The binder covered a patch of a Paenibacillus thiol-disulfide isomerase/thioredoxin centred on its Trp-Cys-Pro-Asp-Cys motif, with charged helices and loops around the rim. All structures and outcomes here were computed, and none was tested experimentally.

Target sequence: MNRIDNQQQFQDEIAQDKYTIMKFDATWCPDCKNLDRFIGDIVSEHKDKSFFAVDSEQFDTLAEKYDVRGIPSLLVFRNGQKLDHLHSKFAKTPTQIREYLNKLAVSSAGK

Starting nanobody, numbered sequentially along the chain: QVQLVESGGGLVQPGGSLRLSCAASGFPFSFDNIYYMGWFRQAPGQGLEAVAAISIETGYTYYADSVKGRFTISRDNSKNTLYLQMNSLRAEDTAVYYCAAAPRGYYGIRRADLYWGQGTLVTVSS

A model of the two together, with the target as the first chain:
Amino acid sequence: MNRIDNQQQFQDEIAQDKYTIMKFDATWCPDCKNLDRFIGDIVSEHKDKSFFAVDSEQFDTLAEKYDVRGIPSLLVFRNGQKLDHLHSKFAKTPTQIREYLNKLAVSSAGK
Amino acid sequence: QVQLVESGGGLVQPGGSLRLSCAASGFPFSFDNIYYMGWFRQAPGQGLEAVAAISIETGYTYYADSVKGRFTISRDNSKNTLYLQMNSLRAEDTAVYYCAAAPRGYYGIRRADLYWGQGTLVTVSS
Repeated sequence: MNRIDNQQQFQDEIAQDKYTIMKFDATWCPDCKNLDRFIGDIVSEHKDKSFFAVDSEQFDTLAEKYDVRGIPSLLVFRNGQKLDHLHSKFAKTPTQIREYLNKLAVSSAGK
Repeated sequence: QVQLVESGGGLVQPGGSLRLSCAASGFPFSFDNIYYMGWFRQAPGQGLEAVAAISIETGYTYYADSVKGRFTISRDNSKNTLYLQMNSLRAEDTAVYYCAAAPRGYYGIRRADLYWGQGTLVTVSS
């Protein structure tokens, strides 16, 4: 999963006319480390979407702007707008992530 | 007021061990209101380094590469206390060690939004 390197890249990626998933994380976050063990396979199942990791400590202004109140969190963007937010409480298991993204895959295909 | 009080620091020779404690207290603070706890350290003239952390909900842990296999984070919920067992200490482990807690419902990722203890000094020297 590619990482966001700067604010402009974040803005450019969310502006695309496709679903862009931003995973907010941090280096020292235990649950984020566990998510990293399995998220790669799930991302490969959703090639219709873009996926990026965002370091919430480095990009704390983005985390505040988009109301990231826990990590890991998955935020869904399209055409510059935040469309949905999978809160960290519900972003713990492969099943939770797959079920969430599969619902978006149907919506993304309909654009 | 939420308070975190570290103890257990001191002077130790290389190869030695110390156990740090972090006593948590204060209303509305409880382990039910905190989703991560951890230890950070700051050596003289350096920035804060995350040393170890534990998820209160899942029990998953994080360790910095520099401490893996030597340090163990743990907690005792009955005492509202977080521990750091530090073994095989090295001179480069010399630092002030801080306990930190990430509250639920905050932007609990930013270090400014964590609850912080006042620190306990660990000096590893011959």

At the start, the binder's framework residues Phe40 and Ala50 lay against target Trp28. CDR1 and CDR2 surrounded target Pro30 and Asp31, while CDR3 reached target Glu57, Glu64 and the Arg69 loop. Each step mutated the reference, meaning the best binder design so far.

## Step 1: positions 60 and 62

The predicted binding call for tyrosine 60 to phenylalanine with tyrosine 62 to arginine, both in CDR2, was a large loss. Phe60 still rested on target Pro30 and Asn34. Arg62 hydrogen-bonded to the target's Thr27 backbone but left Pro30 and brought a positive charge near Lys33, probably a poor exchange.

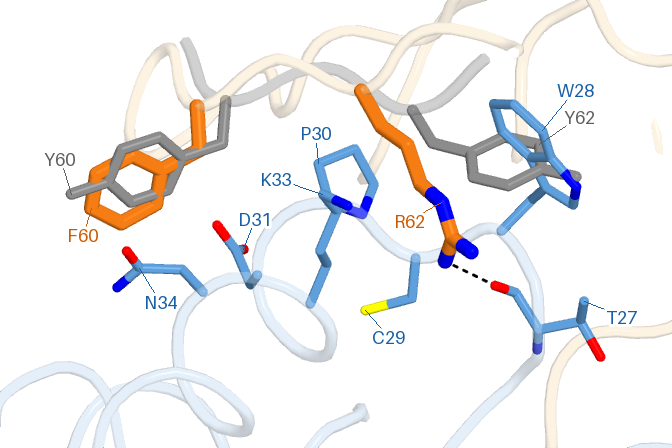
Tyrosine 60 to phenylalanine and tyrosine 62 to arginine (old side chains gray, new orange) beside target Pro30, Lys33 and Asn34 (blue). Only one of the repeated predictions is pictured each time, with dashes for its possible hydrogen bonds; the text goes by what most predictions agree on, which may be fewer bonds.

## Step 2: positions 35, 54, 55 and 111

The mutant combining tyrosine 35 to proline, isoleucine 54 to threonine, serine 55 to glycine and arginine 111 to lysine was predicted to be strongly affinity-reducing. Lys111 preserved the salt bridge to target Glu57, but Gly55 lacked the hydroxyl that had bonded to target Asp31. Proline may also have strained CDR1.

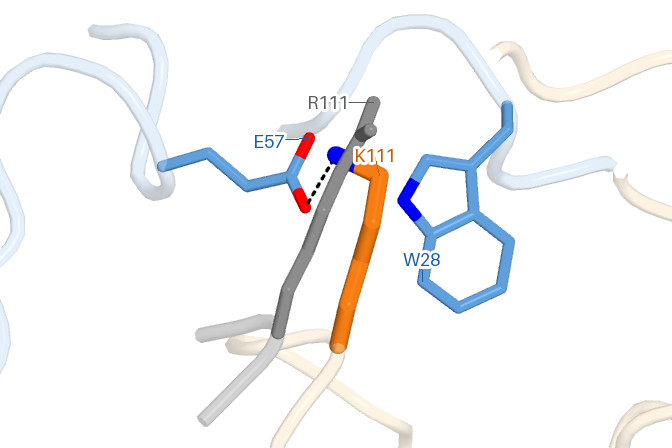
Arginine 111 to lysine, with target Trp28 and Glu57.

## Step 3: positions 35 and 62

Introduced into the reference, tyrosine 35 to leucine and tyrosine 62 to valine produced a large loss in predicted binding. Position 35 only grazed the target either way. Val62 no longer reached target Thr27, and binder Ala50 came off target Trp28, suggesting looser packing around the motif.

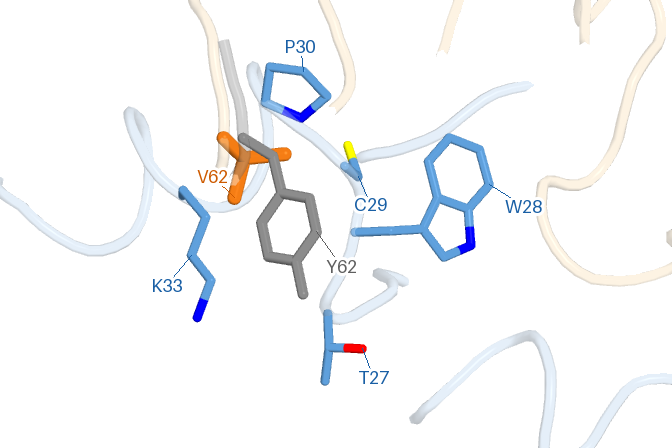
Tyrosine 62 to valine, with target Thr27, Trp28 and Pro30.

## Step 4: positions 55 and 110

The computed binding call for serine 55 to threonine with arginine 110 to leucine was a large loss. Ser55 had hydrogen-bonded to target Asp31, and Arg110 had formed a salt bridge with target Glu64, which leucine cannot do. The mutant could not be placed reliably, so its new contacts were unknown.

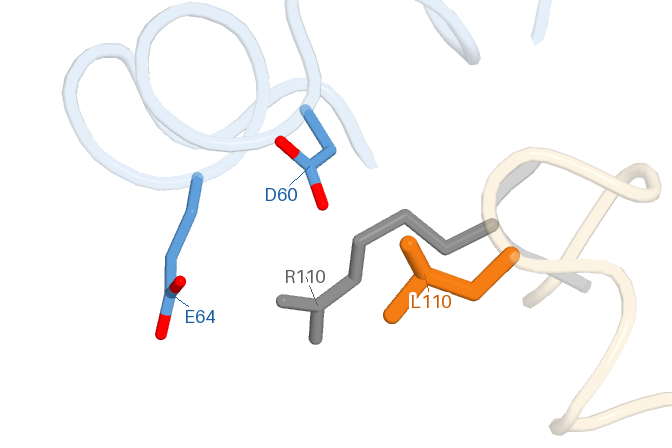
Arginine 110 to leucine, with target Asp60 and Glu64.

## Step 5: positions 36 and 108

Tyrosine 36 to lysine with glycine 108 to glutamine was classed as sharply reducing predicted affinity. In CDR1, Lys36 made a salt bridge to target Asp31 and kept the bond to the target's Ile71 backbone, but gave up Trp28 and Cys29. Gln108 only brushed the surface. A charge pair apparently could not replace the ring's broad packing.

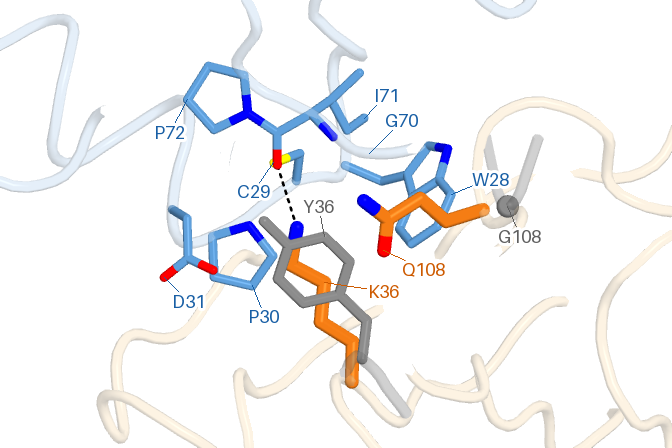
Tyrosine 36 to lysine and glycine 108 to glutamine, with target Trp28, Asp31 and Ile71.

## Step 6: positions 28 and 35

Added to the reference, proline 28 to threonine and tyrosine 35 to glutamate produced a gain in predicted binding, and both were carried forward. Where Tyr35 had skimmed the target, Glu35 hydrogen-bonded to target Ser88 and paired with target Lys92, which also gained a bond from binder Tyr36. These links were the likelier cause, as Thr28 made no lasting contact, though neither mutation was tried alone.

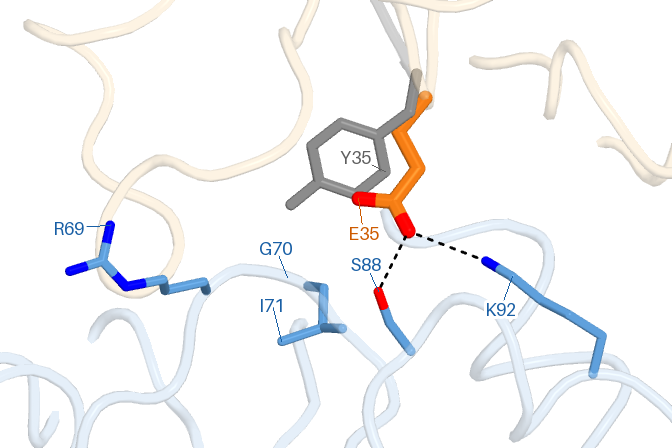
Tyrosine 35 to glutamate, with target Ser88 and Lys92.

## Step 7: positions 58 and 62

The modelled binding call for threonine 58 to arginine with tyrosine 62 to methionine was a large loss. Arg58 gave up a hydrogen bond to target Asp31 and sat against target Lys92, where like charges probably repelled. Met62 traded target Thr27 for Lys33, and binder Glu35 lost its bond to target Ser88.

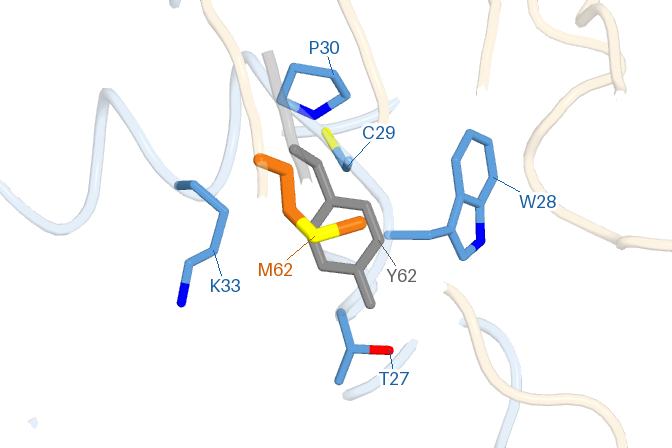
Tyrosine 62 to methionine, with target Thr27, Trp28 and Lys33.

## Step 8: positions 55 and 62

The mutant with serine 55 to tyrosine and tyrosine 62 to isoleucine was predicted to be affinity-reducing. Tyr55 still bonded to target Asp31, but the binder shifted, perhaps to fit the larger ring. Ile62 left target Thr27 and Trp28, and binder Glu35 parted from target Ser88 and Lys92.

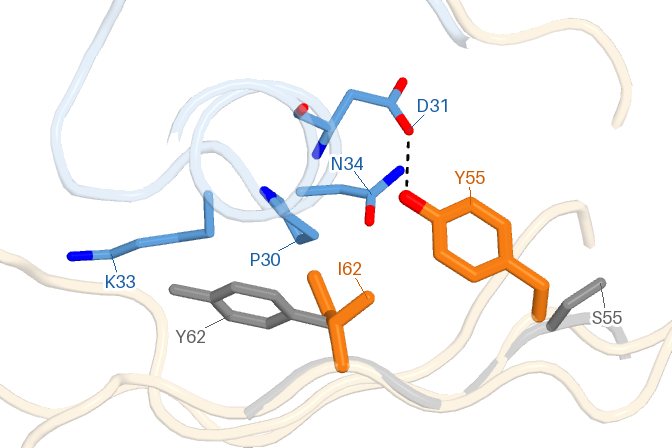
Serine 55 to tyrosine and tyrosine 62 to isoleucine near target Pro30, Asp31 and Asn34, with the old binder overlaid on the new pose.

## Step 9: positions 60 and 107

Placed in the reference, tyrosine 60 to phenylalanine and tyrosine 107 to leucine produced essentially no net change in predicted binding and were not kept. Phe60 retained its packing but lost a hydrogen bond to target Asn34. Leu107 shed most of the tyrosine's contact with target Glu64, Asp67 and Arg69. Those interactions seemed dispensable here.

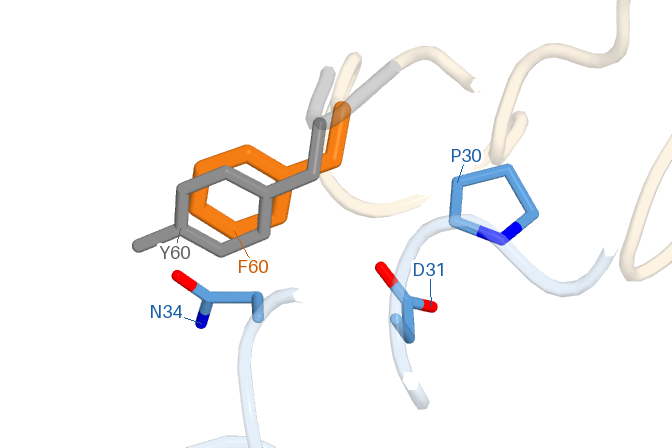
Tyrosine 60 to phenylalanine, with target Pro30 and Asn34.

## Step 10: positions 36 and 108

The predicted binding call for tyrosine 36 to methionine with glycine 108 to valine was a loss. Met36 touched only target Trp28, without the hydrogen bonds to target Asp31, Ile71 and Lys92. Val108 lost glycine's backbone bond to target Val68, and binder Glu35 lost both partners. The thinner polar network probably explained the decline.

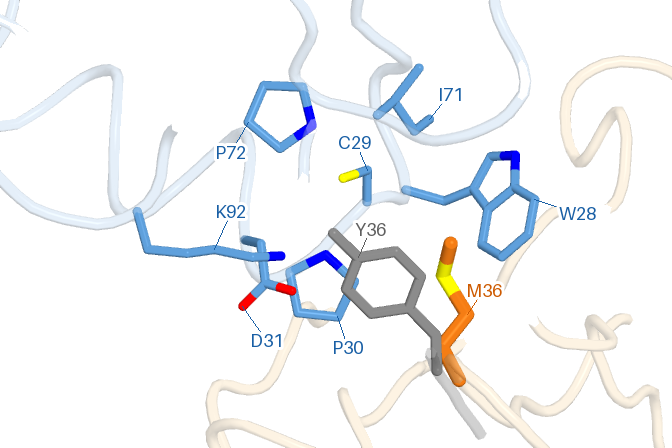
Tyrosine 36 to methionine, with target Trp28, Asp31, Ile71 and Lys92.

## Step 11: positions 60 and 106

The mutant with tyrosine 60 to asparagine and tyrosine 106 to serine was predicted to be affinity-enhancing and became the reference. Asn60 stayed against target Pro30 and Asn34 while adding a hydrogen bond to Asp31. In CDR3, the backbones of Ser106 and Gly108 gained bonds to target Gly70 and Ser56, respectively. Smaller polar side chains may have let both loops settle better.

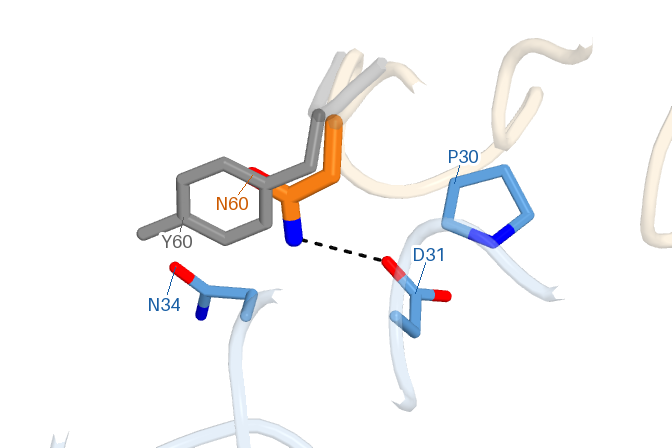
Tyrosine 60 to asparagine, with target Pro30, Asp31 and Asn34.

## Step 12: positions 36 and 55

Introduced into the reference, tyrosine 36 to methionine and serine 55 to threonine produced a large loss in computed binding. Thr55 maintained the bond to target Asp31, whereas Met36 bonded to neither target Asp31 nor Ile71. Binder Glu35 again disengaged, hinting that Tyr36 helped position its neighbour.

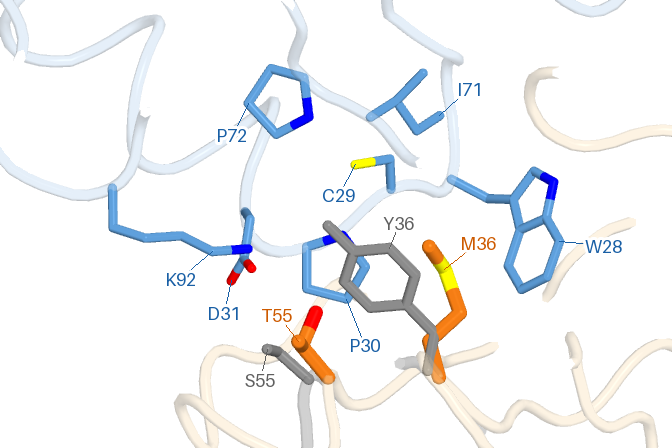
Tyrosine 36 to methionine and serine 55 to threonine, with target Trp28, Asp31 and Ile71.

## Step 13: positions 58, 60, 105 and 111

For threonine 58 to arginine, asparagine 60 to arginine, glycine 105 to tyrosine and arginine 111 to lysine, the predicted binding call was a large loss. Arg60 gained a salt bridge to target Asp31, and Lys111 kept one to target Glu57. These apparently did not offset the hydrogen bonds lost from binder positions 58, 105 and 108 to target Asp31, Arg69 and Ser56, respectively.

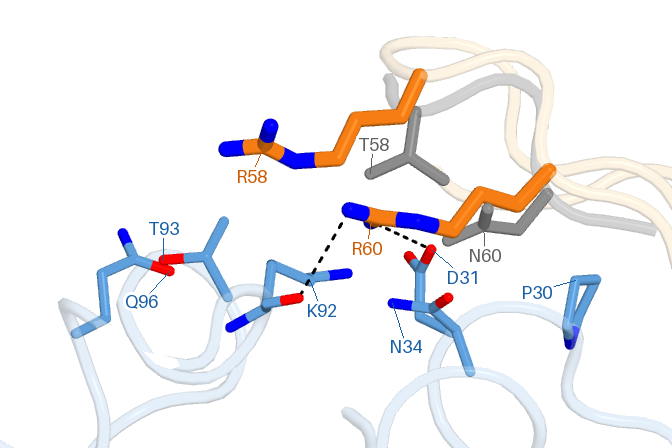
Threonine 58 to arginine and asparagine 60 to arginine, with target Asp31 and Lys92.

## Step 14: positions 60 and 108

Asparagine 60 to tyrosine with glycine 108 to serine was classed as reducing modelled affinity. The restored tyrosine lacked asparagine's bond to target Asp31, and Ser108 lost the backbone bonds to target Ser56 and Val68. Either change could have been responsible.

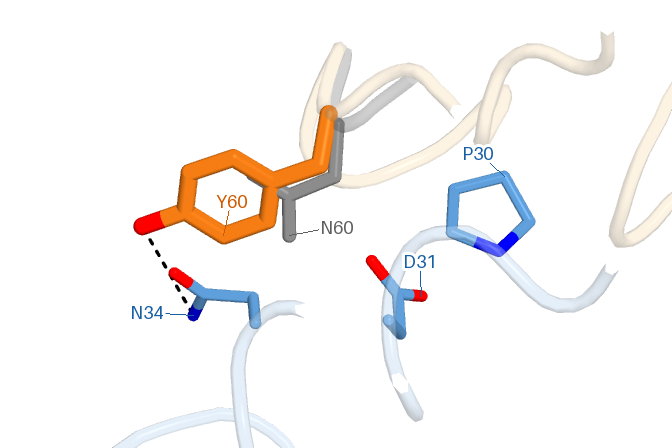
Asparagine 60 to tyrosine, with target Pro30, Asp31 and Asn34.

## Step 15: positions 35, 107, 109 and 111

In the reference, glutamate 35 to tryptophan, tyrosine 107 to asparagine, isoleucine 109 to methionine and arginine 111 to asparagine produced a large loss in predicted binding. Trp35, Asn107 and Met109 all found packing partners, but the salt bridges from position 35 to target Lys92 and from 111 to target Glu57 disappeared. Losing those charge pairs plausibly outweighed the new contacts.

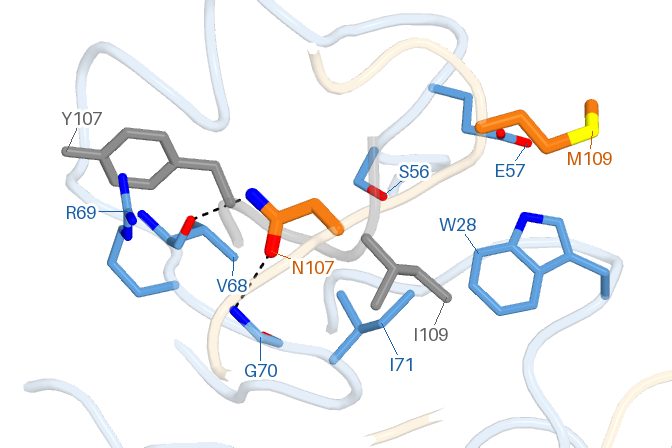
Tyrosine 107 to asparagine and isoleucine 109 to methionine near target Trp28, Ser56 and Val68, with the old binder overlaid on the new pose.

## Step 16: positions 33, 102, 108 and 114

For asparagine 33 to threonine, alanine 102 to isoleucine, glycine 108 to serine and leucine 114 to valine, the predicted binding call was a gain, and all were kept. Ile102 reached target Trp28 as Val114 withdrew from it, while Thr33 made no stable contact. Ser108 exchanged glycine's backbone bonds for a hydrogen bond to target Glu57. Since Ser108 had also been in the losing step 14, its value probably depended on the surrounding CDR3.

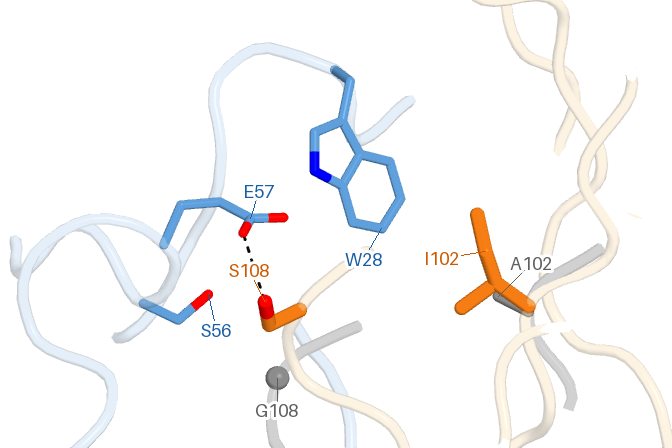
Alanine 102 to isoleucine and glycine 108 to serine near target Trp28, Ser56 and Glu57, with the old binder overlaid on the new pose.

## The final design

Step 16 gave the best design overall, with a confidently modelled interface and predicted binding far better than at the start.

Final sequence: QVQLVESGGGLVQPGGSLRLSCAASGFTFSFDTIEYMGWFRQAPGQGLEAVAAISIETGNTYYADSVKGRFTISRDNSKNTLYLQMNSLRAEDTAVYYCAAIPRGSYSIRRADVYWGQGTLVTVSS

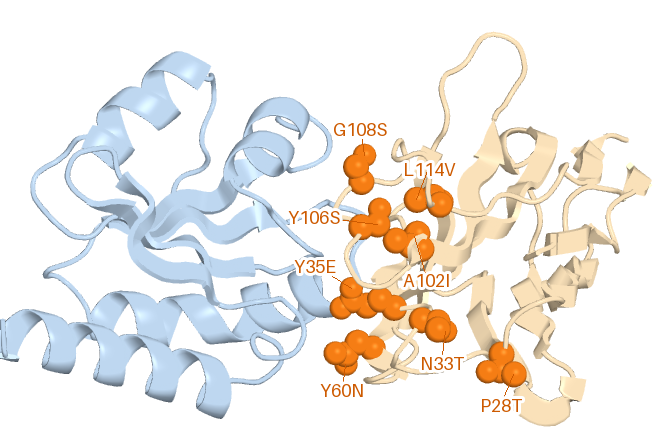
The final complex, with the target pale blue, the binder pale orange and side chains that differ from the start as orange spheres.

## What the predictions favored

The predictions favored hydrophobic cover for target Trp28 and Pro30, supplied by binder Tyr36, Phe40, Ala50, Ala53, Tyr62, Ile102 and Ile109. Every design replacing Tyr36 or Tyr62 fared worse, although each carried other mutations too. Target Asp31 was best served by neutral hydrogen-bond donors: binder Tyr36 and the compact Ser55, Thr58 and Asn60.

At the rim, the predictions favored complementary charges. Binder Glu35 faced target Lys92, and binder Arg110 and Arg111 faced target Glu57 and Glu64, having swapped partners by the end. Small residues at binder positions 105, 106 and 108 accompanied CDR3 hydrogen bonds to the target's loops.

The changes to avoid, on these predictions, were arginines in CDR2 near target Lys33 or Lys92, removal of the rim's salt bridges, and trading the neutral network around target Asp31 for a charge pair.